# A minibinder against a beta/gamma crystallin

The target is a beta/gamma crystallin from Betaproteobacteria, or possibly one domain of it: MKPHRSALLLLFVLPLEVFANGWEFDYRPAQAGFATYGNSLGDPVAASKQDTKIAFEIRGQAAREMFEAMGPDRQDSCSKASDVRFRFRDDEKIVCTRGQGGKYACYFGFDLKTGKSIGGSIC

The starting design is a 67-residue minibinder: MNELKKYAIHHGLFNAKFLLKDENGKEVPTITMKSLIEKLEKGYELVGVKSKEKTEELKEIYKKMKQ

Predicted complex (target, then binder):
Amino acid sequence: MKPHRSALLLLFVLPLEVFANGWEFDYRPAQAGFATYGNSLGDPVAASKQDTKIAFEIRGQAAREMFEAMGPDRQDSCSKASDVRFRFRDDEKIVCTRGQGGKYACYFGFDLKTGKSIGGSIC
Amino acid sequence: MNELKKYAIHHGLFNAKFLLKDENGKEVPTITMKSLIEKLEKGYELVGVKSKEKTEELKEIYKKMKQ
């Protein structure tokens, strides 16, 4: 009785294109803190020419978008022990949290001599 | 162990700088929850984090955990 496709075909294409056209790649400002250091986060020392690492803490909308992309929530000793939700990638080299009040933060970092991801905080 | 992590994370200390005293009495920093716990288990003493109140509460939690 109803053509199951004719109106759906046209409407699905047009509305989806309209919604997608609202997006553009733009760098947006982010709330961030950082520290440069040497050795390790467990035993930090001053950075040197031979050993420079950086840790970042990102907050706000950037952290929210990262958290939302990194699901599901992790079940480890930090997440089980707290009212803060955790999401991880790559053996905690990226850690994102969602605290009370919907406050987001993400932690990551790099060894700047090698370019390798090394994390920014670890459970 | 879980209670110490629970307190720290609840109070926004996941990425805090913890000040410890090593076996020689020297103050040294550590950043991560993992390293904090490892060093406390090795006998390092917690000296400070953020505020005196949070420092004392963490010390009390750790004492109870060792019993």

## The site

The target offers a mostly hydrophobic patch formed by C78, V84, F86, V95 and Y107, bordered by polar S77 and D83. Two loop segments complete the site, L41 to P44 and the C-terminal G120 to C123. The binder approaches with helix 1, the loop holding F14, and a stretch running from strand 2 through another loop into helix 2. Residues named here up to 39 are the binder's, and those from 41 upward are the target's.

All structures and outcomes are computed, so each change in binding is a prediction rather than a measurement. Each round is made from, and compared with, the parent sequence, meaning the best design so far.

## The loop at 31 and 32 and the flanking helices

Round 1 makes N2L, N15I, T32Y and K34L, and predicted binding is greatly reduced. In the parent, N15 hydrogen-bonds to the target's E57 and lies against Y107, T32 rests on L41 and I122, K34 touches I122, and N2 only grazes S77 and A81. The variant cannot be placed reliably, so its contacts are unknown. Isoleucine cannot make N15's side-chain hydrogen bond and tyrosine may crowd position 32, but the edits cannot be separated.

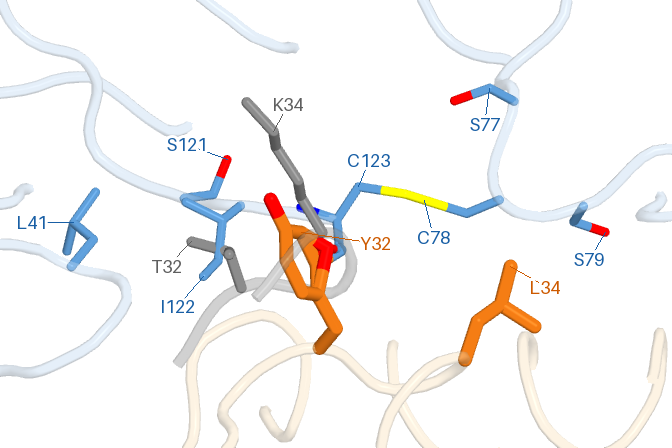
T32Y and K34L near the target's L41, I122 and C123, with old side chains in gray, new ones in orange and target residues in blue. These views use one predicted model apiece and draw its polar contacts as dashes; the text follows the consensus of the predictions, so the two can differ.

Round 2 pairs N2A with K39Y, for a large predicted loss. The model settles on no trustworthy arrangement. Since N2 hardly engages the target, the likelier cause is K39Y, which gives up the charge needed for a salt bridge to the target's D43.

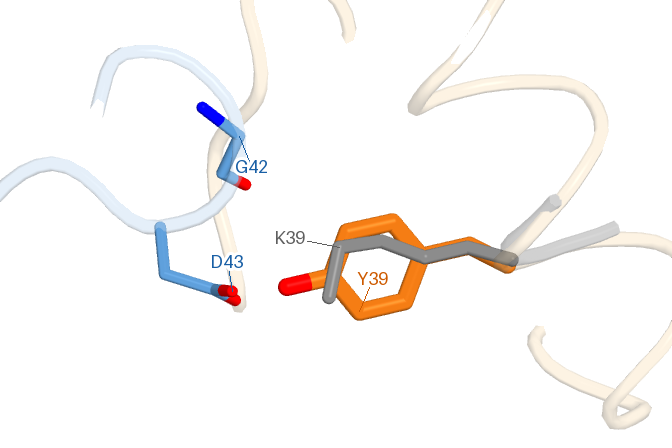
K39Y, overlaid on the parent's pose, beside the target's G42 and D43.

In round 3, I31L and K34M make predicted binding much weaker. L31 keeps the main-chain hydrogen bond and side-chain contact with the target's L41 and also reaches P44. M34 trades contact with I122 for a main-chain bond to C123, and the binder's S35 picks up G42. Further off, K5 loses its hydrogen bond to S77, while F14 loses its bond to S121 and its contact with I122. The binder may have shifted, though these mixed changes do not clearly explain so large a drop.

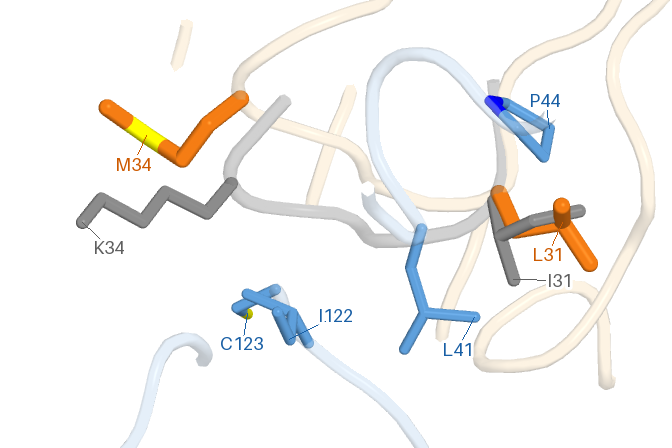
I31L and K34M with the target's L41, P44, I122 and C123.

Round 4 tries H10Y and T32W, which are predicted to diminish binding sharply. No dependable structure emerges. H10 hydrogen-bonds to the target's D83 in the parent, and tyrosine may be too long to do the same. Tryptophan, like tyrosine before it, puts a large ring where a small threonine meets L41 and I122.

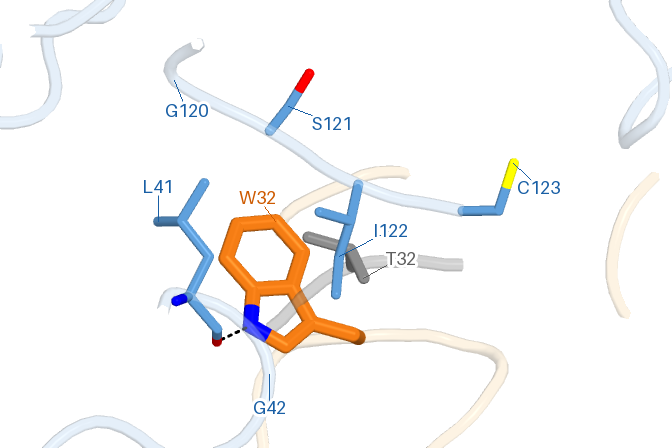
T32W among the target's L41, G42 and G120 to C123.

Round 5 combines K5I, I31V, T32S and M33V, and predicted binding is improved. S32 leaves the target's L41 but stays against I122 and hydrogen-bonds to its backbone, a job suited to a small hydroxyl side chain. V31 keeps both interactions with L41. I5 gives up the bond to S77 and just brushes C78, while V33 loses methionine's main-chain bond to I122 and contact with C123.

Nearby, the binder's N15 exchanges its bond to E57 for one to the G120 backbone and touches S121. F14 gains C78 but loses its bond to S121. Smaller side chains at 31 to 33 may let the binder settle differently against the target's tail, though no single edit can be credited. This variant becomes the parent sequence.

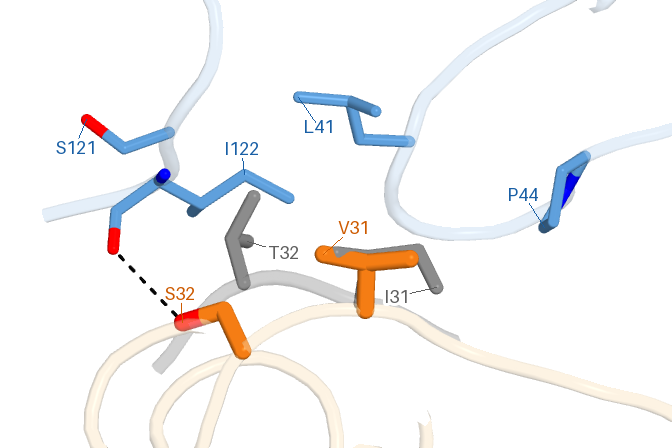
T32S and I31V with the target's L41, P44, S121 and I122.

With I5L and S32Y in round 6, predicted affinity is far lower. The binder's position is uncertain. I5L is a conservative swap at a marginal contact with C78, whereas S32Y replaces the small hydroxyl side chain that bonds to the I122 backbone. Aromatic rings at 32 have repeatedly come with large predicted losses, which suggests there is little room.

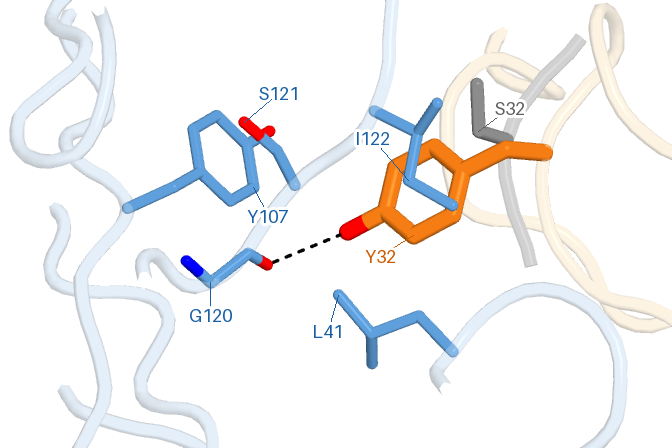
S32Y near the target's L41, Y107, G120, S121 and I122.

## F14 and the hydrophobic patch

Round 7 introduces F14D and V31A, giving a large predicted loss. The parent's F14 nestles among the target's C78, F86, V95, Y107 and S121 to C123. Aspartate would bring a charge into this largely nonpolar setting, and alanine would offer L41 less surface than valine does. Both are inferences, since the variant has no reliable structure.

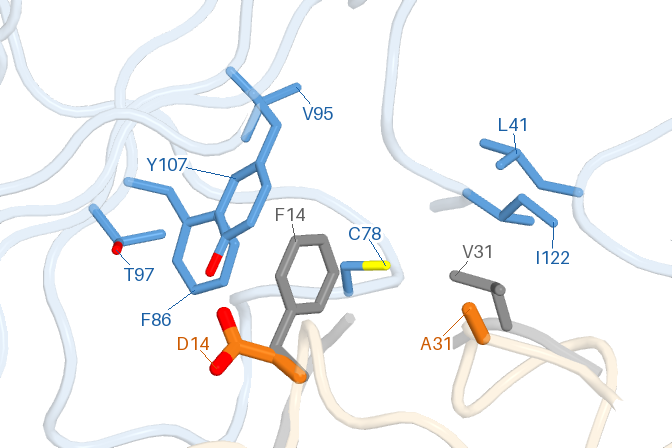
F14D and V31A, overlaid on the parent's pose, with the target's L41, F86, V95 and Y107.

Round 8 makes F14P, P29V, V31R and K39Y, and predicted binding is much weaker. The complex is not modelled with any certainty. The edits remove the ring from the patch, replace the proline lying against the target's P44, set a long charged chain beside L41 and forfeit the D43 salt bridge. Any of these could contribute.

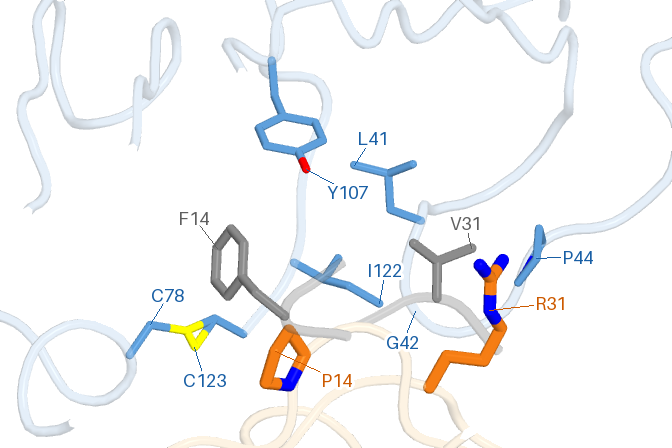
F14P and V31R with the target's L41, P44, C78, Y107 and I122.

I9T and F14P, in round 9, are predicted to diminish binding greatly. The parent's I9 covers the target's C78, S82, V84 and F86, adjoining the surface under F14. Threonine is smaller and more polar, and proline has little reach and restricts the loop backbone. The variant's placement is unresolved, but the patch probably loses much of its cover.

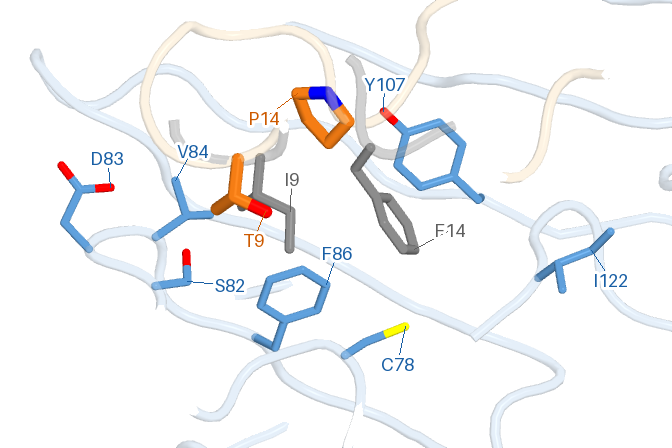
F14P and I9T, overlaid on the parent's pose, with the target's C78, S82, V84, F86 and Y107.

Round 10 pairs F14P with K39E, and predicted affinity falls steeply. There is no credible model of the new contacts. Besides removing the aromatic ring, this variant would set a negative charge opposite the target's D43, where lysine supplies a positive one.

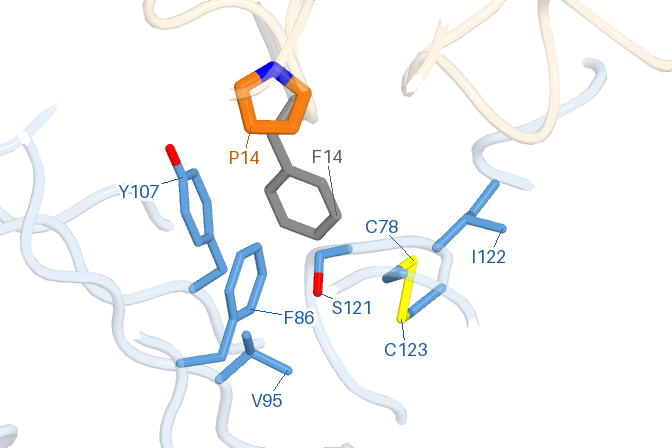
F14P, overlaid on the parent's pose, with the target's C78, F86, V95, Y107 and I122.

## The edges at D83, L41 and D43

Round 11 makes H10S and V31L, for a predicted gain. S10 keeps the hydrogen bond to the target's D83 while shedding histidine's close contacts with D83 and Q100, so a small donor seems sufficient. L31 holds L41 through both main chain and side chain, as valine did. The binder's S32 gains a bond to the C123 backbone, and F14 picks up T97 while leaving C78, I122 and C123.

The contacts do not show which edit is responsible. Leucine at 31 also appeared in round 3, so that predicted loss may have come from K34M or from different neighbours. This variant is the new parent sequence.

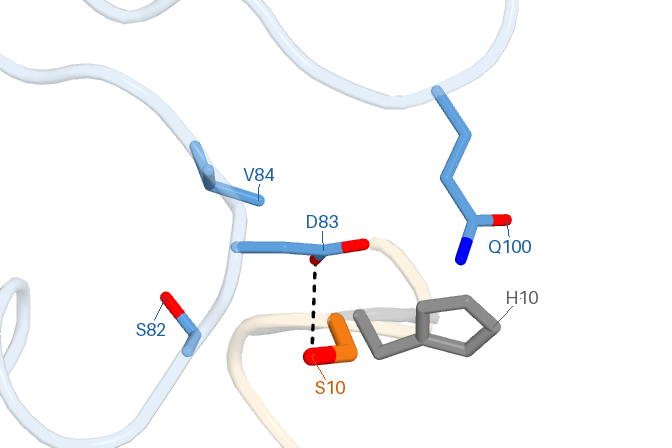
H10S with the target's S82, D83, V84 and Q100.

In round 12, K6M and L31F leave predicted binding greatly reduced. The binder finds no well-defined position. K6 lies against the target's A81, a contact methionine could plausibly make, although without the charge. Phenylalanine may be too broad to sit against L41 while keeping the main-chain bond that isoleucine, valine and leucine have all allowed.

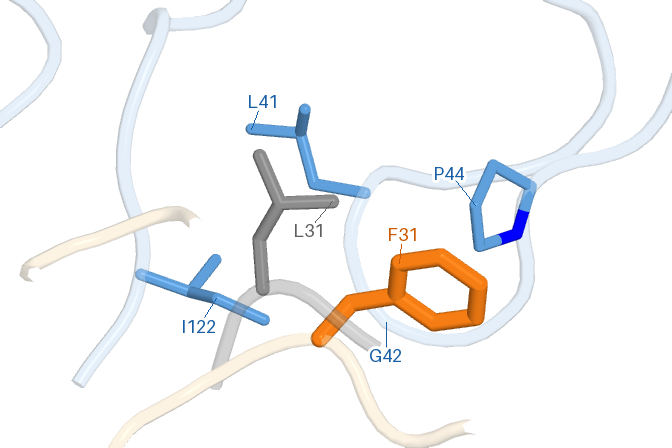
L31F with the target's L41, G42, P44 and I122.

Round 13 combines F14M, T30S, K34L and K39Y, with a large predicted loss. In this parent, T30 hydrogen-bonds to the target's G42 backbone, and K34 bonds to S77 and touches C123. Serine might keep threonine's bond, but leucine cannot replace K34's, tyrosine cannot form the D43 salt bridge, and methionine lacks F14's flat ring. The modelled complex is too uncertain to say which matters.

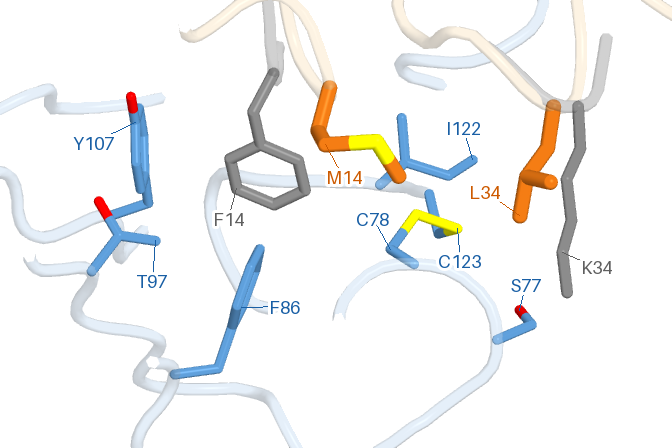
F14M and K34L, overlaid on the parent's pose, with the target's S77, F86, Y107 and C123.

Round 14 tries N2G and K39L, and predicted affinity is much lower. No reliable arrangement is found. N2 has no lasting target contact, which points toward the missing salt bridge to D43, although glycine could also loosen the start of helix 1.

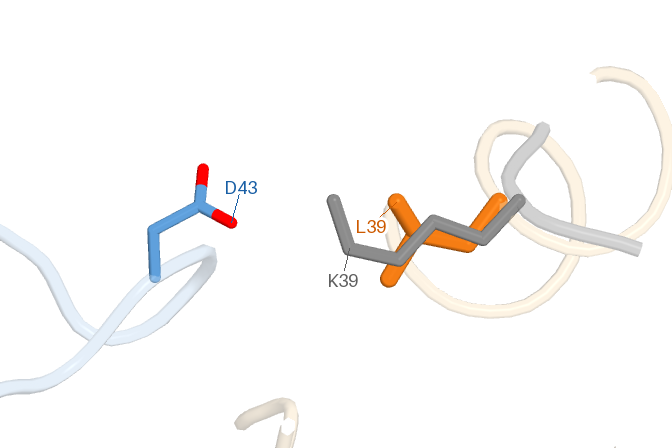
K39L, overlaid on the parent's pose, beside the target's D43.

## Helix 1 and the surface around C78

With I5F and K6H in round 15, predicted binding is reduced, though less severely than in the preceding round. F5 keeps isoleucine's contact with the target's C78 and extends to S79. H6 replaces lysine's contact with A81 with a hydrogen bond to its backbone. However, the binder's I9 loses C78, so the larger ring may nudge helix 1 off the patch.

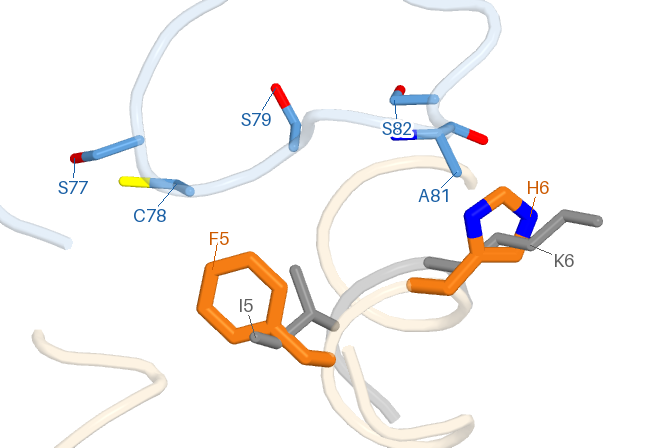
I5F and K6H with the target's S77, C78, S79, A81 and S82.

Round 16 makes I5K and S10N, and predicted binding is far weaker. K5 still touches the target's C78 and adds a bond to the S77 backbone. N10 touches S82 and bonds to the backbone of D83, in place of serine's bond to that residue, while F14 regains C78. Exchanging a bond to a charged side chain for one to the backbone may be costly, but the contacts do not account for the size of the drop.

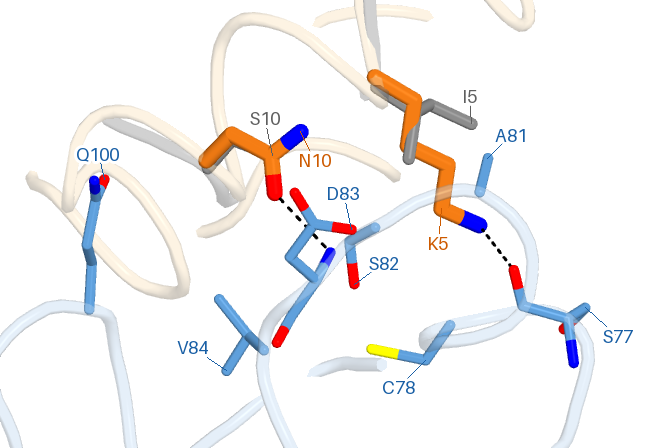
S10N and I5K with the target's S77, C78, S82 and D83.

Round 17 pairs F14V with K34I, which are predicted to diminish binding greatly. The variant's contacts cannot be established. Valine is hydrophobic but probably too short to span the target's F86, V95, T97 and Y107, and isoleucine cannot make lysine's hydrogen bond to S77.

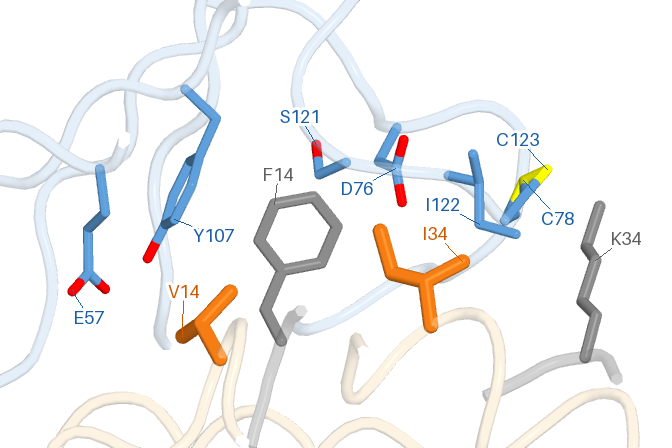
F14V and K34I with the target's C78, Y107, S121, I122 and C123.

## What this target wants

The best design is the round 11 variant, which carries K5I, H10S, I31L, T32S and M33V relative to the start. Its predicted binding is stronger than the starting design's, and its interface is modelled with confidence.

Its sequence is: MNELIKYAISHGLFNAKFLLKDENGKEVPTLSVKSLIEKLEKGYELVGVKSKEKTEELKEIYKKMKQ

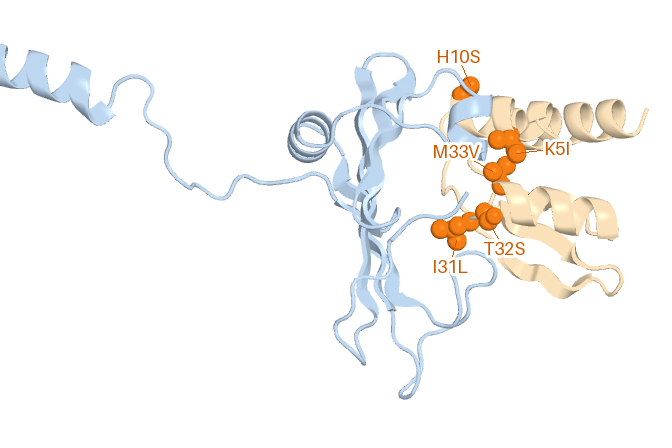
The whole final complex, with the target in pale blue, the binder in pale orange and side chains that differ from the start as orange spheres.

The predictions favor a hydrophobic centre, with the binder's F14 against the target's F86, V95, T97 and Y107, and I9 over C78, V84 and F86. Beside it, I5 meets C78 and K6 meets A81. Position 31 suits a medium aliphatic side chain against L41, preserving the main-chain bond, while P29 and T30 hold the target's P44 and G42.

Around that centre they favor small polar side chains: S10 for the target's D83, and S32 and N15 for the backbone of its C-terminal tail, where V33 also touches C123. They favor lysine at 34, near S77, and at 39, opposite D43.

The changes to avoid are replacing F14, removing either of those lysines, and adding aromatic bulk at 32 or, on thinner evidence, at 5, 10 or 31. Every round changed several residues together, so these preferences are inferred from patterns and are best supported where the pattern repeats, at 14, 32, 34 and 39.